The target was bleomycin resistance protein from bacteria.

Target sequence: MKFHKLTPNLLVGDITASIDFYCNVLGFQQMMTVPETPPFDWAMLQHGEVMVMLQSRQSLGDELPELQALPGGGALLLYINVDDVDGLYAAVKDKMPVRKGLEETFYGMREFSVTDPDGFLLTFAQETRQT

Starting antibody Fv, with VH and VL each numbered sequentially: VH: QVQLLESGGKLVKPGGSLRLSCAASGFTVGFFPMIWIRQAPGKGLEWISYISGSVDFTIYADSLMGRFTISRDNAKNSLYLQMNSLRTEDTAVYYCARRLLFLQRLLSGDDNFDHWGQGTLVTVSS VL: DIVMTQSPLSLPVTPGEPASISCRSSQSVGSSGISNRLEWYLQKPGQSPQLLIYLASFRASGVPDRFSGSGSGTDFTLKISRVEAEDAGVYYCMQSRKGRYTFGGGTKVEIK

Predicted starting complex, target first:
Amino acid sequence: MKFHKLTPNLLVGDITASIDFYCNVLGFQQMMTVPETPPFDWAMLQHGEVMVMLQSRQSLGDELPELQALPGGGALLLYINVDDVDGLYAAVKDKMPVRKGLEETFYGMREFSVTDPDGFLLTFAQETRQT
Amino acid sequence: QVQLLESGGKLVKPGGSLRLSCAASGFTVGFFPMIWIRQAPGKGLEWISYISGSVDFTIYADSLMGRFTISRDNAKNSLYLQMNSLRTEDTAVYYCARRLLFLQRLLSGDDNFDHWGQGTLVTVSS
Amino acid sequence: DIVMTQSPLSLPVTPGEPASISCRSSQSVGSSGISNRLEWYLQKPGQSPQLLIYLASFRASGVPDRFSGSGSGTDFTLKISRVEAEDAGVYYCMQSRKGRYTFGGGTKVEIK
């Protein structure tokens, strides 16, 4: 048996701001929202084979009241392999402060990091071996 | 196939106690929010209690005045309702039900839907 | 708790004709930035209730497209475009916010 796909559903404070960040800074495409017009409870975003979902705190708390008091962000780091980390860095660095600039790591990756509006850390990485 | 089977309903005297059971099959009860609902004879539906899927977070209807307790036994894949200090107005058919999140309803195929049990009759009478 | 009021209480309908059921809530069943947390159920004679509509307007799996839900805030409507004999029963609306549910009083649909 093989797992095929992981799609995180991120709890966010301002879903409109999160959609803007992922789509207009990181280049994700908005694939679906509920409802179809604002204000949104939930959105599904995609960049290539990578998908993320966003859900507002109010929407999740209305379905699962035990989660109403949970803090968002901070506890999750996303490590994302890309095919042009230098091109992505160049597109991102002029739009927002990066948390960690481009570096080559001892484990053979070239990577940088940003923080999303809710404090989720995103690291974008590309292999440096055998160029 | 998803099934919920309530049991334990019977005739009890006012002031008595009774524990209802809800046996689940076709899914793991600890992965979903579960609720109890009752229906007095010839009357409408009334929600009783909620228990969360993963932690022991519970909510009760205010009308119960702390007399009922919802619980779950994951080893037996079962839900329970402990009813104390029973009153004649507690006479009803009691249903258990599984709650699905909107994403589960939206993204799932035809085999992933809300389900209610058939109910068990509790009669509280002298 | 949020009180749900349905009308009419009884609705006799000729087969093939439309039916419309109203549900009103004492408070909004959605908050700022949240979809309406309203469901519609059908309880056929001698059966447990079954879900028809969730989030005010989404049909549950296997529900015929003659059923549609609409409305927002405090005013909601279930419509059946062409009533069939198997649609007889009692219809309930339910608000589902924050794990505290309340049902409307029910609307009995009778086929004449």

All structures and binding outcomes described here are predictions from a modeled interface, not measurements.

## Round 1: VH F57E

VH F57E, in CDR-H2, was predicted to bind worse than the starting design. The phenylalanine had rested against target P65 and E66, whereas glutamate reached only E66. Losing the ring against proline and bringing two negative charges together probably both contributed.

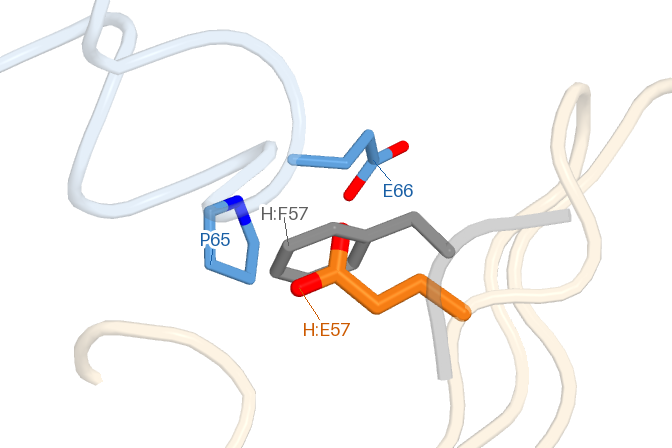
VH F57E beside target P65 and E66, with the old side chain in gray, the new one in orange and target residues in blue. Throughout, dashed lines are the polar contacts of just the one model drawn; the text counts only contacts that most of the models share.

## Round 2: VH L101T

The CDR-H3 replacement VH L101T was predicted to be harmless but no better, and was not retained. Threonine lay against target E63 and L64 as leucine had, suggesting that a large hydrophobic side chain was unnecessary. Elsewhere, VH L103 gained contact with target N9 and M53, while VL R37 lost its hydrogen bonds to target S59.

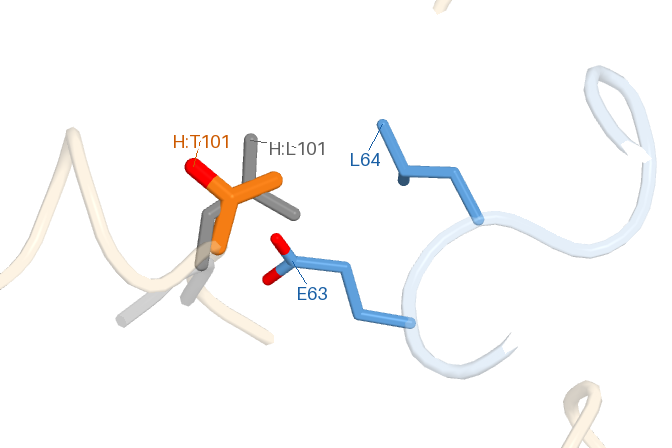
VH L101T with target E63 and L64.

## Round 3: VH L101P/VL F58Y

VH L101P/VL F58Y outperformed the starting design in silico and became the parent sequence. Proline only grazed target E63 and L64, where leucine had packed, while the CDR-L2 tyrosine settled against target V34, which phenylalanine had hardly reached. Proline may have stiffened CDR-H3, and tyrosine may have fitted better, but neither replacement was tested alone.

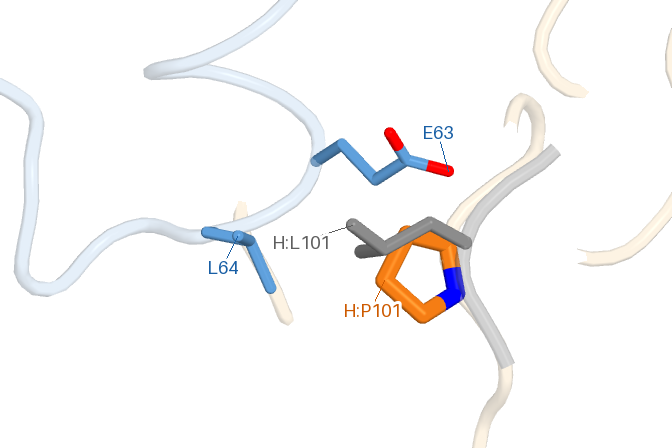
VH L101P with target E63 and L64.

## Round 4: VL S35Y

The calculation disfavored VL S35Y, in CDR-L1. Serine had touched target P35 and hydrogen-bonded to target D41 through both backbone and side chain. Tyrosine merely leaned on D41, and neighboring VL G33 and I34 also lost contacts. The ring was probably too bulky for a site suited to a short hydroxyl side chain.

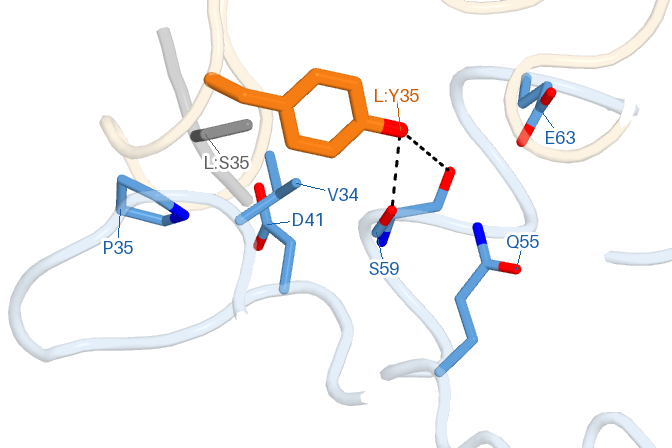
VL S35Y among target V34, P35, D41, Q55, S59 and E63.

## Round 5: VH F57L/VL I34L

VH F57L/VL I34L came out behind the parent sequence in the prediction. VH L57 preserved the contacts with target P65 and E66, but VL residue 34 moved from target Q58 and D62 to V34, D41, W42 and S59, adding a backbone hydrogen bond to D41. VL G33 lost its bond to target S56. This apparent rearrangement of CDR-L1 may have been costly, although its effect could not be separated from the loss of the VH ring.

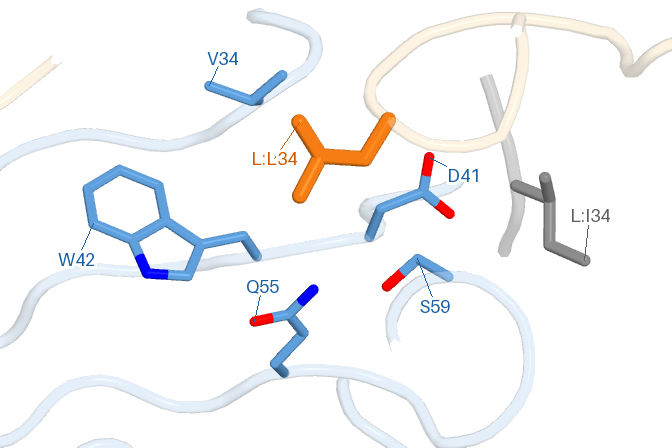
VL I34L near target V34, D41, W42, Q55 and S59, with the old binder superimposed on the new pose.

## Round 6: VH L106F/VL G99V

Together, VH L106F/VL G99V underperformed in silico. In CDR-H3, phenylalanine contacted target V34 in place of W42. In CDR-L3, valine met target P65, which glycine had only brushed, and elsewhere VL R37 lost its salt bridge to target D62. The losses plausibly outweighed the new packing, but neither replacement could be blamed individually.

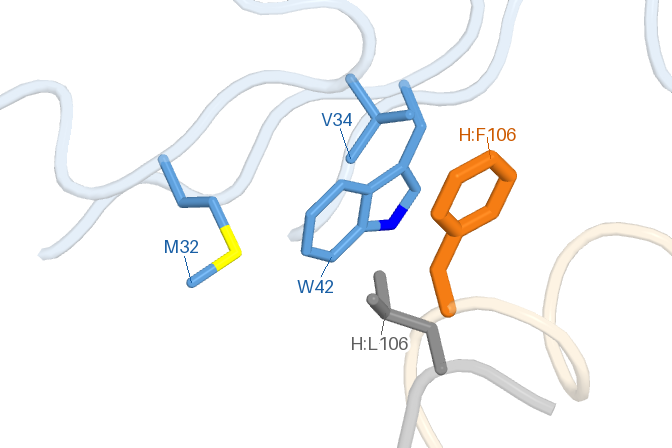
VH L106F with target M32, V34 and W42.

## Round 7: VL G33P

VL G33P was predicted to bind far worse than the parent sequence. The glycine backbone had hydrogen-bonded to target S56, whereas proline made no lasting contact, and VL I34 came away from target Q58 and D62. Proline restricts backbone angles and lacks an amide hydrogen, either of which could have disrupted this part of CDR-L1.

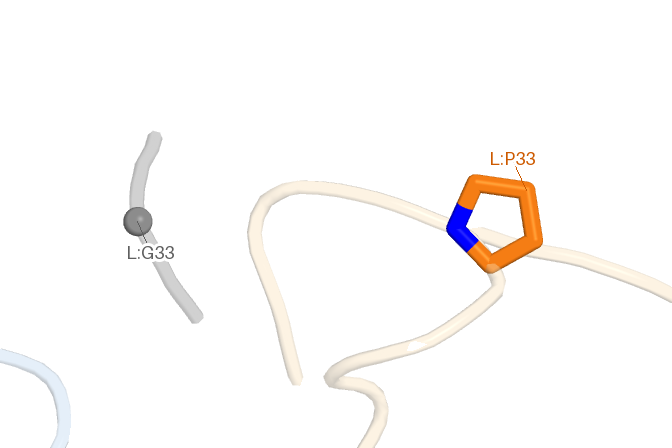
VL G33P, with the old binder superimposed on the new pose.

## Round 8: VH L106T

The single replacement VH L106T was predicted to be harmful. Like phenylalanine before it, threonine exchanged target W42 for V34. VH L107 took up contact with W42, apparently without making up for the original leucine against the indole ring.

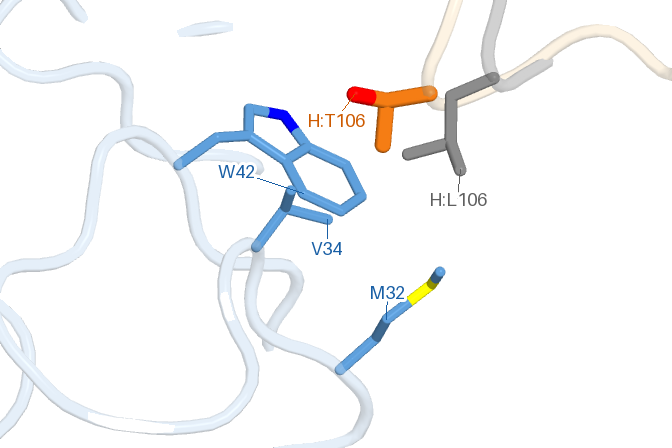
VH L106T with target M32, V34 and W42.

## Round 9: VH L106V

VH L106V was also disfavored by the calculation. Valine touched both target V34 and W42, while VL Y58 shifted from target V34 to P35 and the backbone of E36. Contact with W42 was therefore not sufficient. Every replacement of VH L106 had brought that position onto V34 and VL Y58 onto P35, suggesting that leucine's shape better suited the surrounding arrangement.

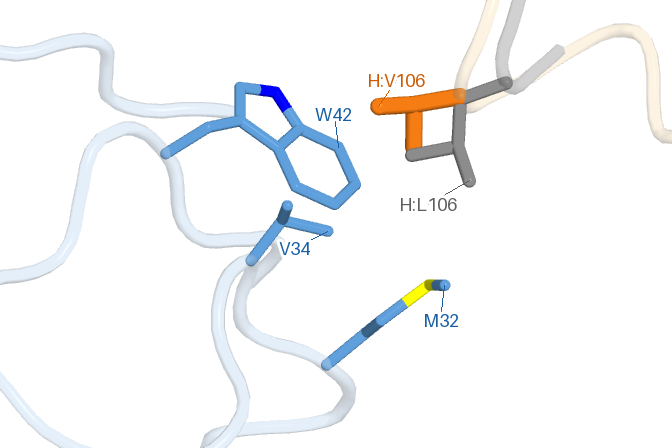
VH L106V with target M32, V34 and W42.

## Round 10: VH L103Q

VH L103Q, in CDR-H3, came out level in the prediction and was not carried forward. Glutamine kept leucine's contact with target W42, reached M53 and hydrogen-bonded to Q55. These gains may have been offset by the cost of burying an amide and by losses elsewhere, including the bond from VL G33 to target S56.

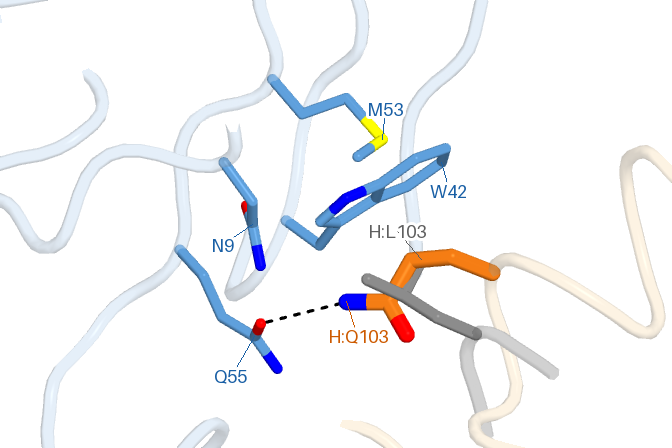
VH L103Q with target N9, W42, M53 and Q55.

## Round 11: VL R37T

With VL R37T, in CDR-L1, the design underperformed in silico. Arginine had formed salt bridges with target D41 and D62 and hydrogen bonds with the backbone and side chain of target S59. Threonine only skimmed D62, presumably lacking both the reach and the charge for this acidic patch.

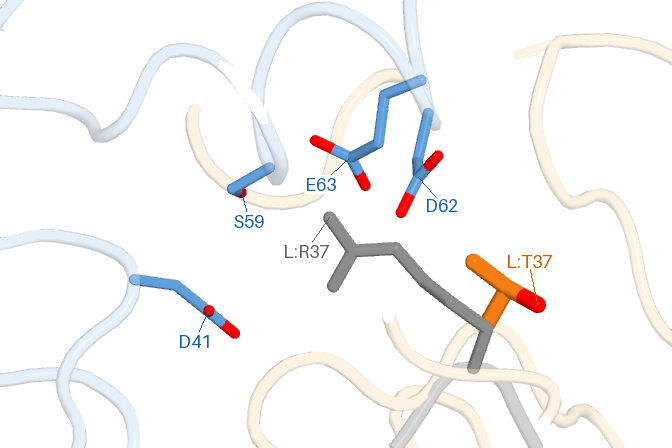
VL R37T with target D41, S59, D62 and E63.

## Round 12: VH S52G

The calculation favored VH S52G, in CDR-H2, and it entered the parent sequence. Glycine gave up most of serine's contact with target E66, but the backbone of VH G53 now hydrogen-bonded to that glutamate and VH Y50 packed against it. Removing the side chain probably let the loop fit around E66, outweighing the lost contact between VH I59 and target P65.

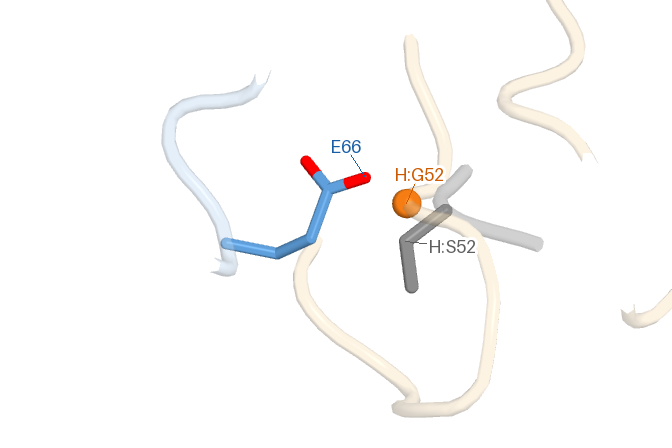
VH S52G with target E66.

## Round 13: VL G33S

VL G33S was predicted to bind better and was carried forward. In the current parent sequence, glycine made only glancing contacts, including with target S56 and Q58. Serine sat against Q58, and VL I34 gained contact with target S59. Unlike proline, serine may have added surface while leaving the backbone enough freedom.

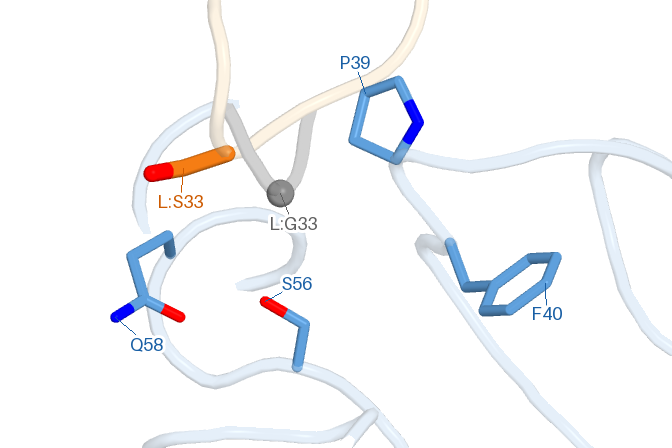
VL G33S with target P39, F40, S56 and Q58.

## Round 14: VH L100V

VH L100V, in CDR-H3, matched the parent sequence in silico and was not kept. Both side chains scarcely reached target E63, consistent with a peripheral role. A new contact between VH L107 and target M53 brought no evident benefit.

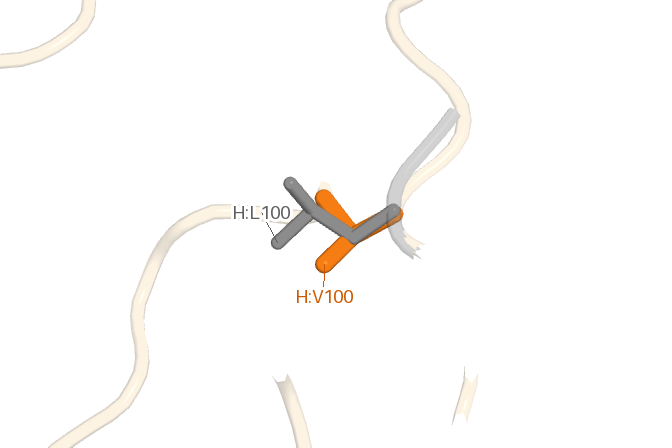
Close-up of VH L100V.

## Round 15: VH F113S

VH F113S was predicted to be harmless, and the parent sequence stayed unchanged. Neither residue at this CDR-H3 position engaged the target consistently, which may explain why so large a chemical change mattered so little.

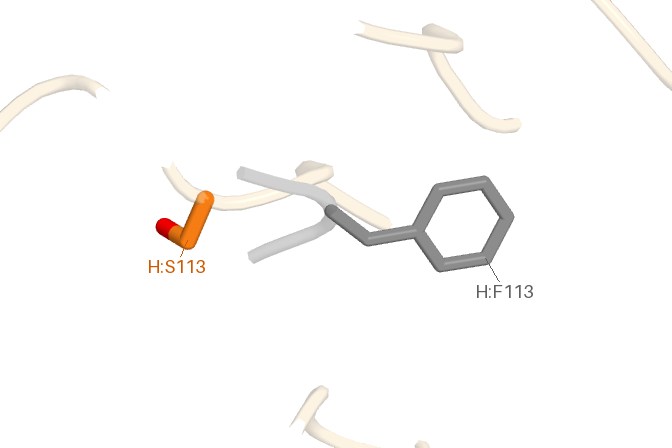
Close-up of VH F113S.

## Round 16: VH F31Y/F113S

The calculation neither favored nor disfavored VH F31Y/F113S, and the pair was not adopted. Neither position held a stable target contact before or after, so the added hydroxyl in CDR-H1 apparently found no partner across the interface.

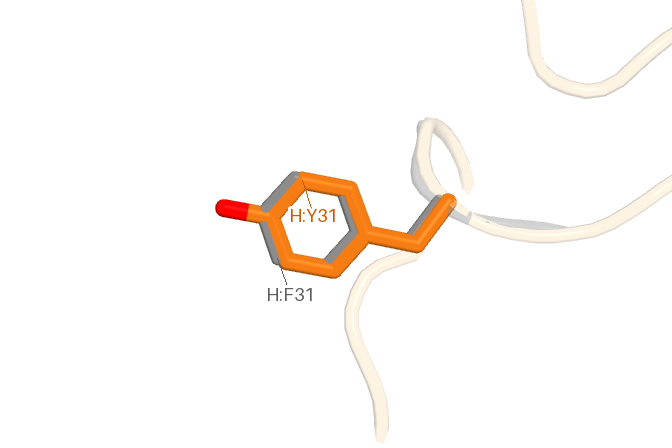
Close-up of VH F31Y.

## Round 17: VH L100V/F113S

VH L100V/F113S came out about even in the prediction, leaving the parent sequence in place. VH V100 remained at the fringe of target E63, VH S113 stayed off the interface, and VH L107 again met target M53. Combining these individually neutral replacements revealed no joint effect.

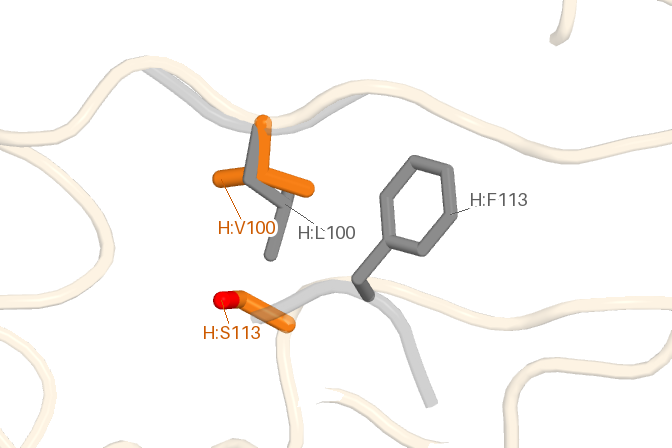
Close-up of VH L100V/F113S.

## The resulting design and the target's preferences

The best design emerged from round 13 and carried VH S52G/L101P and VL G33S/F58Y. It was predicted to bind far better than the starting design, with a confidently modeled interface.

Final sequence: VH: QVQLLESGGKLVKPGGSLRLSCAASGFTVGFFPMIWIRQAPGKGLEWISYIGGSVDFTIYADSLMGRFTISRDNAKNSLYLQMNSLRTEDTAVYYCARRLPFLQRLLSGDDNFDHWGQGTLVTVSS VL: DIVMTQSPLSLPVTPGEPASISCRSSQSVGSSSISNRLEWYLQKPGQSPQLLIYLASYRASGVPDRFSGSGSGTDFTLKISRVEAEDAGVYYCMQSRKGRYTFGGGTKVEIK

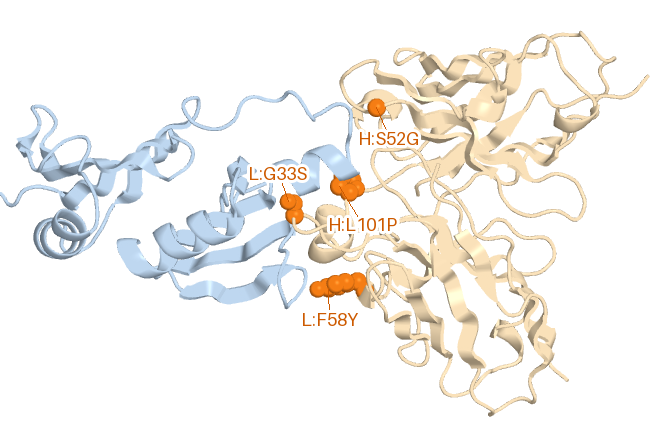
The final complex, with the target in pale blue, the binder in pale orange and side chains that differ from the start as orange spheres.

The predictions favored a binder that met the target's acidic residues with positive charge and hydrogen bonds. VL R37 bridged target D41 and D62, the small hydroxyl side chain of VL S35 bonded to D41, and VL R97 and the VL K98 backbone engaged D62. The hydrophobic patch around target V34 and W42 suited aromatic and aliphatic side chains at VH F102, VH L103, VH L106 and VL Y58. Leucine was preferred at VH 106, whereas VH 103 tolerated glutamine.

Around target P65 and E66, the favored arrangement was the rings of VH Y50 and F57 with glycine at VH 52. Serine at VL 33, beside VL I34, suited target Q58, and VH P101 and VL Y58 were supported only as a pair. The predictions argued most strongly against proline at VL 33, and also against a bulky ring at VL 35, a short neutral residue at VL 37 and an acid at VH 57. The replacements tried at VH 31, 100 and 113 offered no predicted gain.